# Fitting a nanobody to a strand and its neighbouring helices

The site on this CinA C-terminal domain-containing protein posed a mixed chemical problem: a strand offered polar backbone groups for hydrogen bonding, while a nearby helix presented largely nonpolar side chains.

Target sequence: MLDVPAALIAQMGSVSEEVAGAMATGALGSSNAHVAVSTTGIAGPTGAVPGKPVGTVCFGWANADTVHTERLVFSGDRRAVREQTVIHALQGLLRFIN

Starting nanobody: QVQLQESGGGLVQAGGSLRLSCAVSGSFDSILIVDWYRQAPGKQRELVASLTRDGSTNYADSVKGRFTITRDNAKNTVYLQMNSLKPEDTAVYYCHAIVMFEGGAIVMLSYWGQGTQVTVSS

The two are predicted to dock like this:
Amino acid sequence: MLDVPAALIAQMGSVSEEVAGAMATGALGSSNAHVAVSTTGIAGPTGAVPGKPVGTVCFGWANADTVHTERLVFSGDRRAVREQTVIHALQGLLRFIN
Amino acid sequence: QVQLQESGGGLVQAGGSLRLSCAVSGSFDSILIVDWYRQAPGKQRELVASLTRDGSTNYADSVKGRFTITRDNAKNTVYLQMNSLKPEDTAVYYCHAIVMFEGGAIVMLSYWGQGTQVTVSS
């Protein structure tokens, strides 16, 4: 989905800045949108792996010219993590649409 | 996919009214936010009005009390009613939408219409 290479996922993990960036670029390329945002994360209560605790979210924002990525660790339960993810993704998107 | 098509622009005398329409084809129910922006010649594009999925609205100070954003879910259309128009409202008006898909991952996509010209003569 979104043309993310399987080798990238195997190398970096599905929750990574590299995968989030590839997802955003893929979403942009497969749509008529002007800006795309994709996130991949561990909202919990389970799913943590070494180095990536529950609350880890990686973001990708893409337009025709650029891709930005970010990794954050949010606090709270699954609902709180997902809500913070939506807010942060939207804030970053608004910087891209200028 | 989503397409936005604006209509309703034109020439109007100061003090007059226009209603802009933004017809949305595609994922109307997935729209998180629909906005109207405007861009006057030589100026940066500025936010005029916002309408969120939950019905909340927000307006630029320069248009409060004169402009109203609404939606018609039956027609998949968002409107900008513009009353008491002034020459300084002259601009190209753009519809903008943010669509959100939730699942394991969150995806947001931003779309622009092509714009419709509004000219307010004094």
């Amino acid at each position: 989905m979104l043309d993310v290479p399987a080798a990238l996922i195997a190398q970096m993990g599905s929750v990574s800045e590299e995968v989030a960036g590839a997802m955003a670029t893929g979403a942009l390329g497969s749509s008529n949108a002007h800006v795309a945002v994709s996130t991949t994360g561990i909202a919990g209560p389970t799913g943590a792996v070494p180095g990536k605790p529950v609350g880890t979210v990686c973001f990708g924002w893409a337009n025709a010219d650029t891709v930005h990525t970010e990794r954050l660790v949010f606090s709270g339960d699954r609902r709180a993590v997902r809500e913070q993810t939506v807010i942060h993704a939207l804030q970053g998107l608004l910087r891209f649409i200028n | 996919q989503v397409q936005l098509q604006e209509s309703g622009g034109g020439l109007v005398q100061a003090g007059g009214s226009l209603r802009l329409s933004c017809a949305v084809s595609g994922s109307f129910d997935s729209i998180l936010i629909v906005d109207w922006y405007r861009q006057a010649p030589g100026k940066q594009r500025e936010l005029v009005a916002s309408l969120t999925r939950d019905g909340s609205t927000n307006y630029a100070d320069s248009v409060k009390g004169r402009f109203t954003i609404t939606r018609d879910n039956a027609k998949n259309t968002v409107y900008l009613q513009m009353n008491s128009l002034k020459p300084e409202d002259t601009a190209v008006y753009y519809c903008h939408a943010i669509v959100m898909f939730e699942g394991g991952a969150i995806v947001m996509l931003s779309y622009w219409g092509q714009g419709t010209q509004v000219t307010v003569s004094s």

Numbering was sequential along each chain and followed no antibody scheme. The binder's third hypervariable loop, CDR3, paired its backbone with target His34, Val35, Val37 and Thr39. Every structure and effect described here came from computational prediction, not measurement. Each mutant was built on the template, the best design so far, and its swaps were carried forward only where stated.

## CDR3 along the target strand

In M100Q/L109M, the original methionine had touched target Val86, and the leucine target Ala33 and Ala36. Relative to the template, the predicted interaction was far weaker. No reliable bound arrangement emerged, so contacts could not show which swap was responsible.

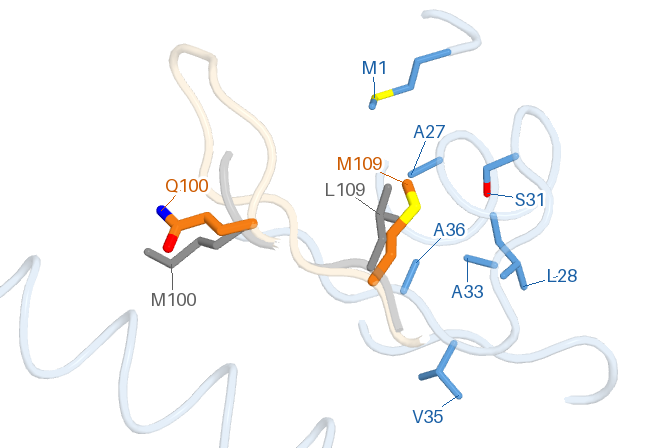
M100Q/L109M is shown with target Ala27, Ala33 and Ala36, with old side chains gray, new ones orange and target residues blue. Throughout, dashed lines are the polar contacts of just the one model drawn; only those that persist from model to model count as bonds in the text.

G103K/L109I changed the same leucine and a glycine whose backbone hydrogen-bonded to target Arg82. In modelled binding, this mutant underperformed the template. Lys103 found no steady partner, and Ile109 shifted to target Ala27. A positive charge near arginine, or branching close to the backbone, may have disturbed the loop.

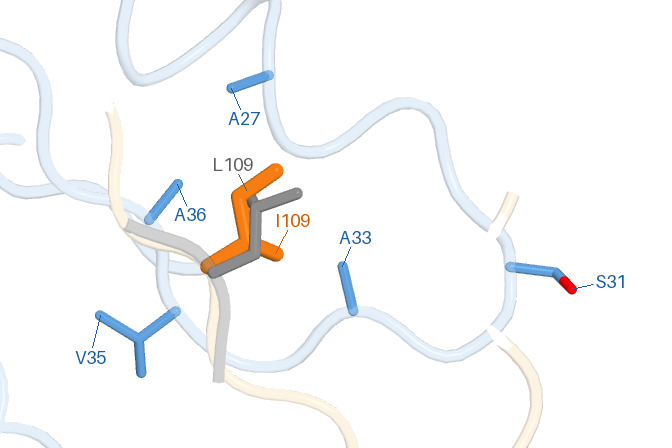
L109I is shown with target Ala27, Ala33 and Ala36.

I106T/L109V again replaced the leucine, along with an isoleucine that hydrogen-bonded through its backbone to target Thr39 and rested against Thr85. The prediction was a large impairment. Val109 kept both alanine contacts, but Thr106 lost target Thr85 and part of the bonding to Thr39. Smaller side chains, one of them polar, plausibly anchored the loop less well.

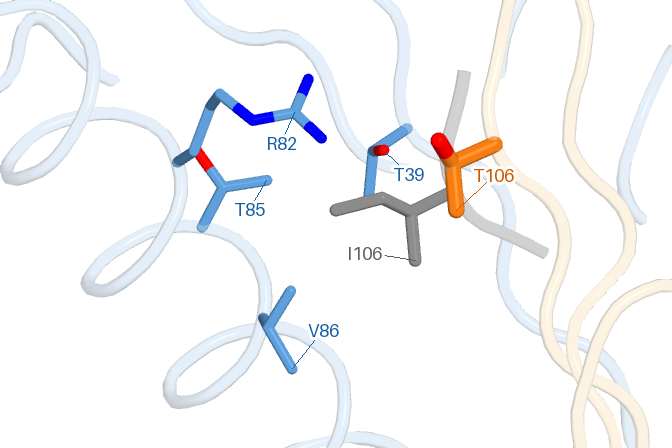
I106T is shown with target Thr39, Arg82, Thr85 and Val86.

## The helix face and the area around target His34

M108F/Y111F altered a methionine nestled among target Val37, Val86, Ala89, Leu90 and Leu93, and a tyrosine against target Asn32 and Ala33. It produced equivalent predicted binding. Both phenylalanines kept those partners except Leu93, suggesting that the pocket accepted a ring and the tyrosine hydroxyl was dispensable.

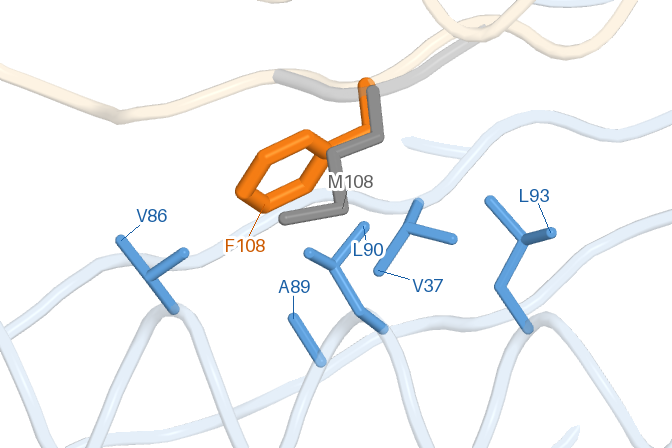
M108F is shown with target Val37, Val86, Ala89, Leu90 and Leu93.

I33V/G104S shortened a CDR1 isoleucine touching target Leu90 and replaced a glycine that grazed target Arg82. Predicted affinity was maintained. Neither new residue held a steady contact, so the old contacts probably contributed little.

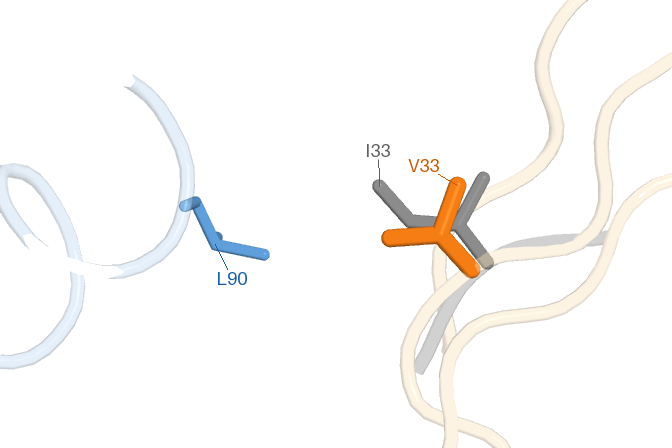
I33V is shown with target Leu90.

H96Y/M108L exchanged a histidine lying against target Ile97 and the methionine in the nonpolar pocket. The pair made the modelled interaction stronger, and this mutant became the template. Tyr96 kept target Ile97 and added packing and a hydrogen bond with His34, while Leu108 retained the pocket contacts except Val86. Tyrosine's longer reach, leucine's compact shape or both could have helped.

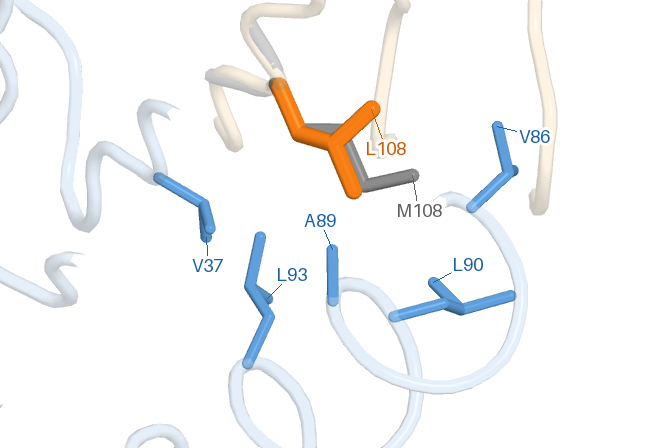
M108L is shown with target Val37, Val86, Ala89, Leu90 and Leu93.

Y96W/L108K enlarged the ring beside target His34 and Ile97 and replaced the pocket leucine. Its computed binding fell far short of the template's, with no dependable placement on the target. Burying lysine's charge among nonpolar residues was a likely cost, although tryptophan's bulk could also have mattered.

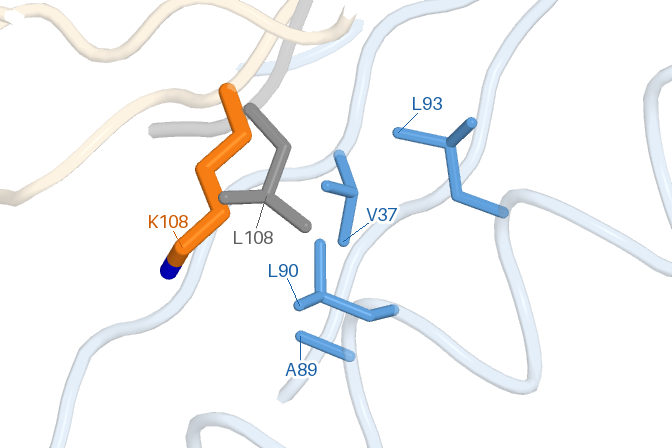
L108K is shown with target Val37, Ala89, Leu90 and Leu93.

Y96H/V107L removed the tyrosine bonded to target His34 and lengthened a valine that skimmed target Ala27, Val37 and Ser38. An impairment was predicted. Leu107 settled against target Ala27 and Ser38, but His96 scarcely reached Ile97, so the added packing may not have repaid the loss.

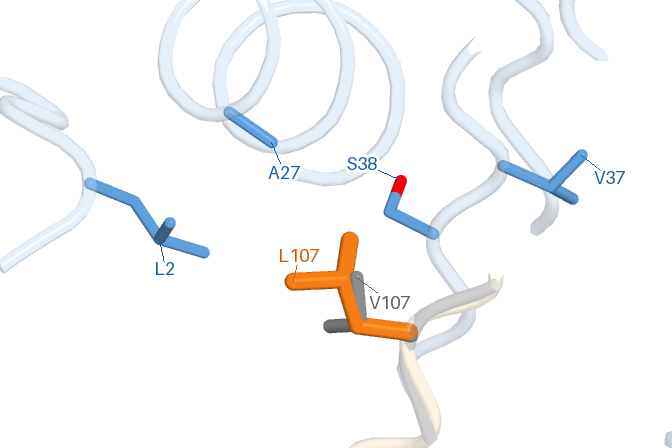
V107L is shown with target Leu2, Ala27, Val37 and Ser38.

Y96H/S110A combined that reversion with a swap of the serine that paired with target His34 and Val35 and touched Leu93. Modelled binding was about equal to the template's. Ala110 lost the hydroxyl's bond to target Val35 but preserved the backbone pairing, and His96 touched Ile97. Either both swaps were mild here or their effects offset each other.

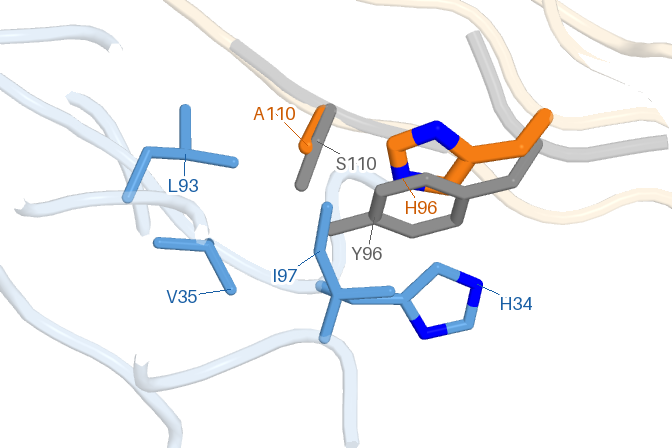
Y96H/S110A is shown with target His34, Val35, Leu93 and Ile97.

## Both flanks of the paired strands

I98V/V107M trimmed an isoleucine against target Leu90 and Leu93 and replaced the valine near target Ala27 and Ser38. Predicted affinity increased, and both swaps entered the template. Val98 kept both leucines, Met107 only brushed target Leu2, Ala27 and Val37, and binder Leu32 gained target Val86. These small shifts did not clearly explain the gain.

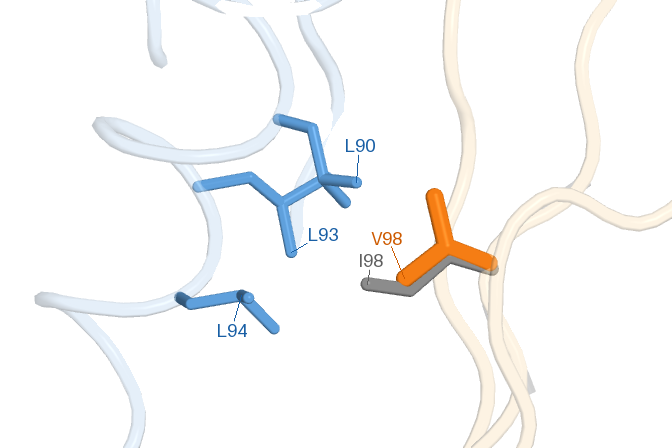
I98V is shown with target Leu90, Leu93 and Leu94.

Y96L/S110I replaced the tyrosine, now touching target His34, Leu93 and Ile97, and the serine bonded to target Val35. The computed interaction became far weaker. Ile110 preserved the backbone pairing, but Leu96 hardly met target Ile97, and binder Val98 lost target Leu93. Losing the ring and crowding the strand were both plausible causes.

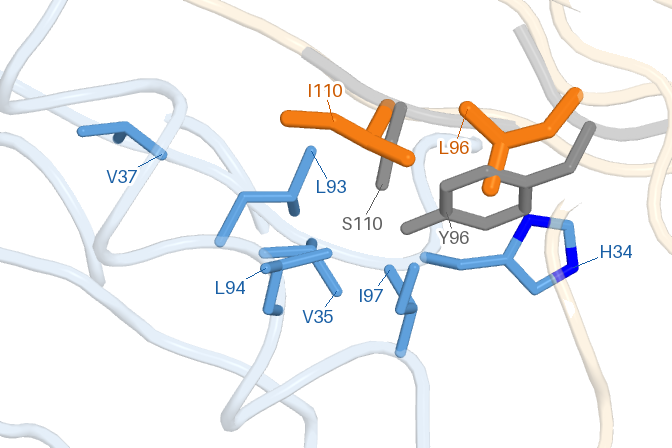
Y96L/S110I is shown with target His34, Val35, Leu93 and Ile97.

Y96H/L108M restored the starting residues beside target His34 and in the pocket by Ala89. In predicted binding, it greatly underperformed the template. Met108 regained target Val86, whereas His96 retained only Ile97. This supported the value of the tyrosine and leucine together without separating them.

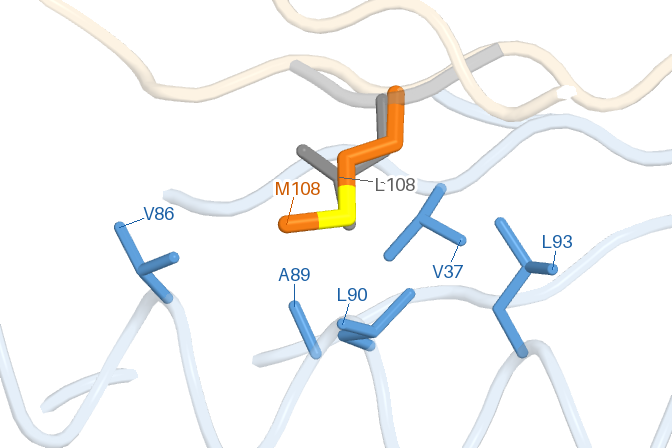
L108M is shown with target Val37, Val86, Ala89, Leu90 and Leu93.

Y96H/V98L changed two residues that both leaned on target Leu93. A severe impairment was forecast, and the complex could not be modelled with confidence. Leucine may have fitted the helix less well than valine or isoleucine, but the tyrosine was missing too.

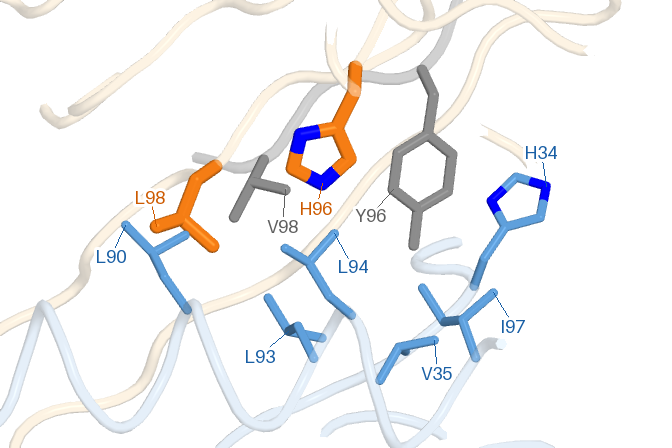
Y96H/V98L is shown with target His34, Leu90, Leu93 and Ile97.

Y96H/L108R swapped the same tyrosine and the leucine enclosed by target Val37, Ala89, Leu90 and Leu93. It produced far looser predicted binding and no trustworthy bound structure. As with lysine, a charge probably suited this pocket poorly, though neither was tested alone.

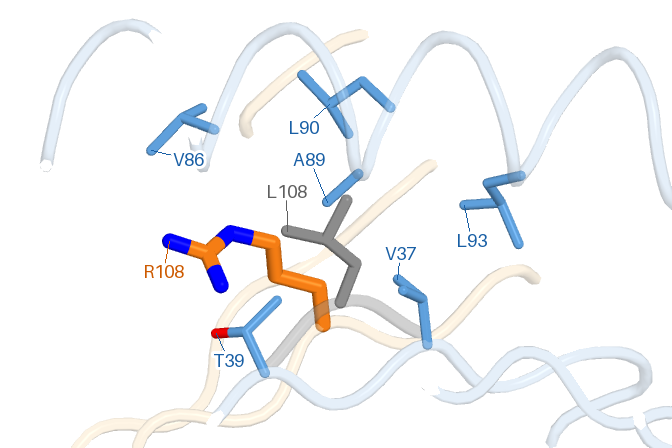
L108R is shown with target Val37, Ala89, Leu90 and Leu93.

Y96H/V99A replaced the tyrosine at target His34 and a valine with no lasting target contact. Expected affinity decreased sharply. Ala99 likewise had no steady partner, and His96 held only target Ile97. The contacts pointed toward the lost tyrosine, although an indirect effect of alanine remained possible.

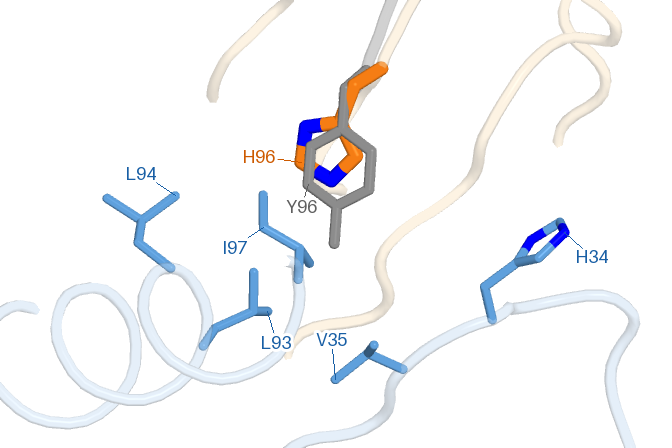
Y96H is shown with target His34, Leu93 and Ile97.

## CDR1 beside the helix

L32Y/V99A coupled the same valine swap with a change to the CDR1 leucine touching target Val86. Relative to the template, the predicted interaction was stronger, and both swaps were kept. Tyr32 spanned target Val86 and Leu90, and binder Ile33 regained Leu90, although Tyr96 lost target His34. Broader coverage of the helix may have helped, or Ala99, still without a steady contact, may have adjusted the loop.

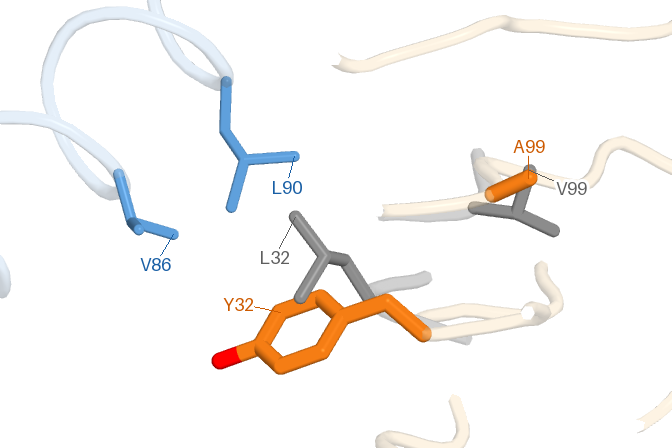
L32Y/V99A is shown with target Val86 and Leu90.

Y32L/M107I removed that ring from target Val86 and Leu90 and replaced the methionine now resting on target Leu2. Its modelled binding paralleled the template's. Leu32 touched target Leu90, and Ile107 reached target Leu2 and Ser38. Either binder Tyr32 was not essential to the preceding gain, or isoleucine compensated for its loss.

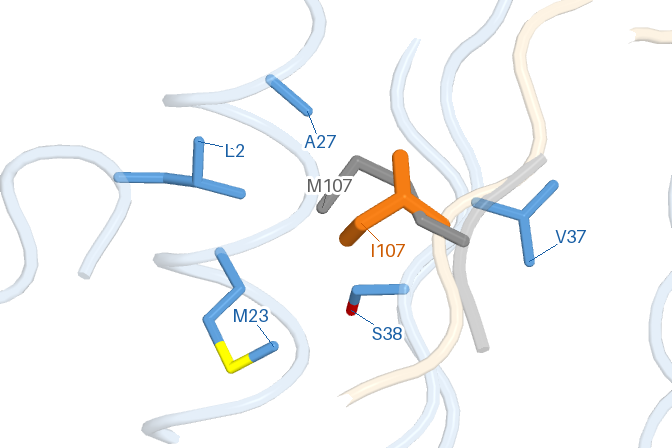
M107I is shown with target Leu2, Ala27, Val37 and Ser38.

## The whole interface

The best design carried L32Y/H96Y/I98V/V99A/V107M/M108L and was predicted to bind far better than the starting nanobody.

Final sequence: QVQLQESGGGLVQAGGSLRLSCAVSGSFDSIYIVDWYRQAPGKQRELVASLTRDGSTNYADSVKGRFTITRDNAKNTVYLQMNSLKPEDTAVYYCYAVAMFEGGAIMLLSYWGQGTQVTVSS

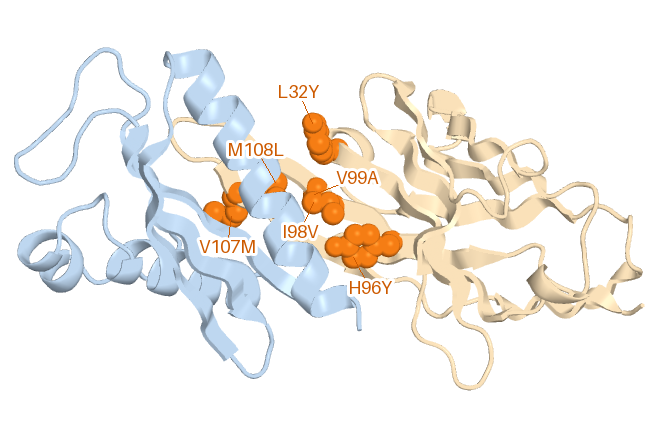
The final complex is shown with the target pale blue, the binder pale orange and the side chains changed from the start as orange spheres.

The predictions favored a CDR3 that paired its backbone with the target strand through binder positions 106, 108 and 110 while laying nonpolar side chains against the helix. Position 108 suited an uncharged, hydrophobic residue: leucine in the best design, with methionine and phenylalanine also accommodated. Tyrosine was preferred at 96, against target Ile97, although its hydrogen bond to His34 did not appear essential. Around these, the favored binder kept Ile106 and Leu109, valine at 98 and a small residue at 110. Tyr32, Ala99 and Met107 arrived in beneficial pairs, but their individual worth was unresolved.

The predictions argued most clearly against charge at binder position 108. They also disfavored mutants with polar replacements at 100 or 106, lysine at 103, leucine at 98, bulk at 110 or any tested replacement of Leu109. Because every swap came with a partner, each of these warnings applied most firmly to the combination tried.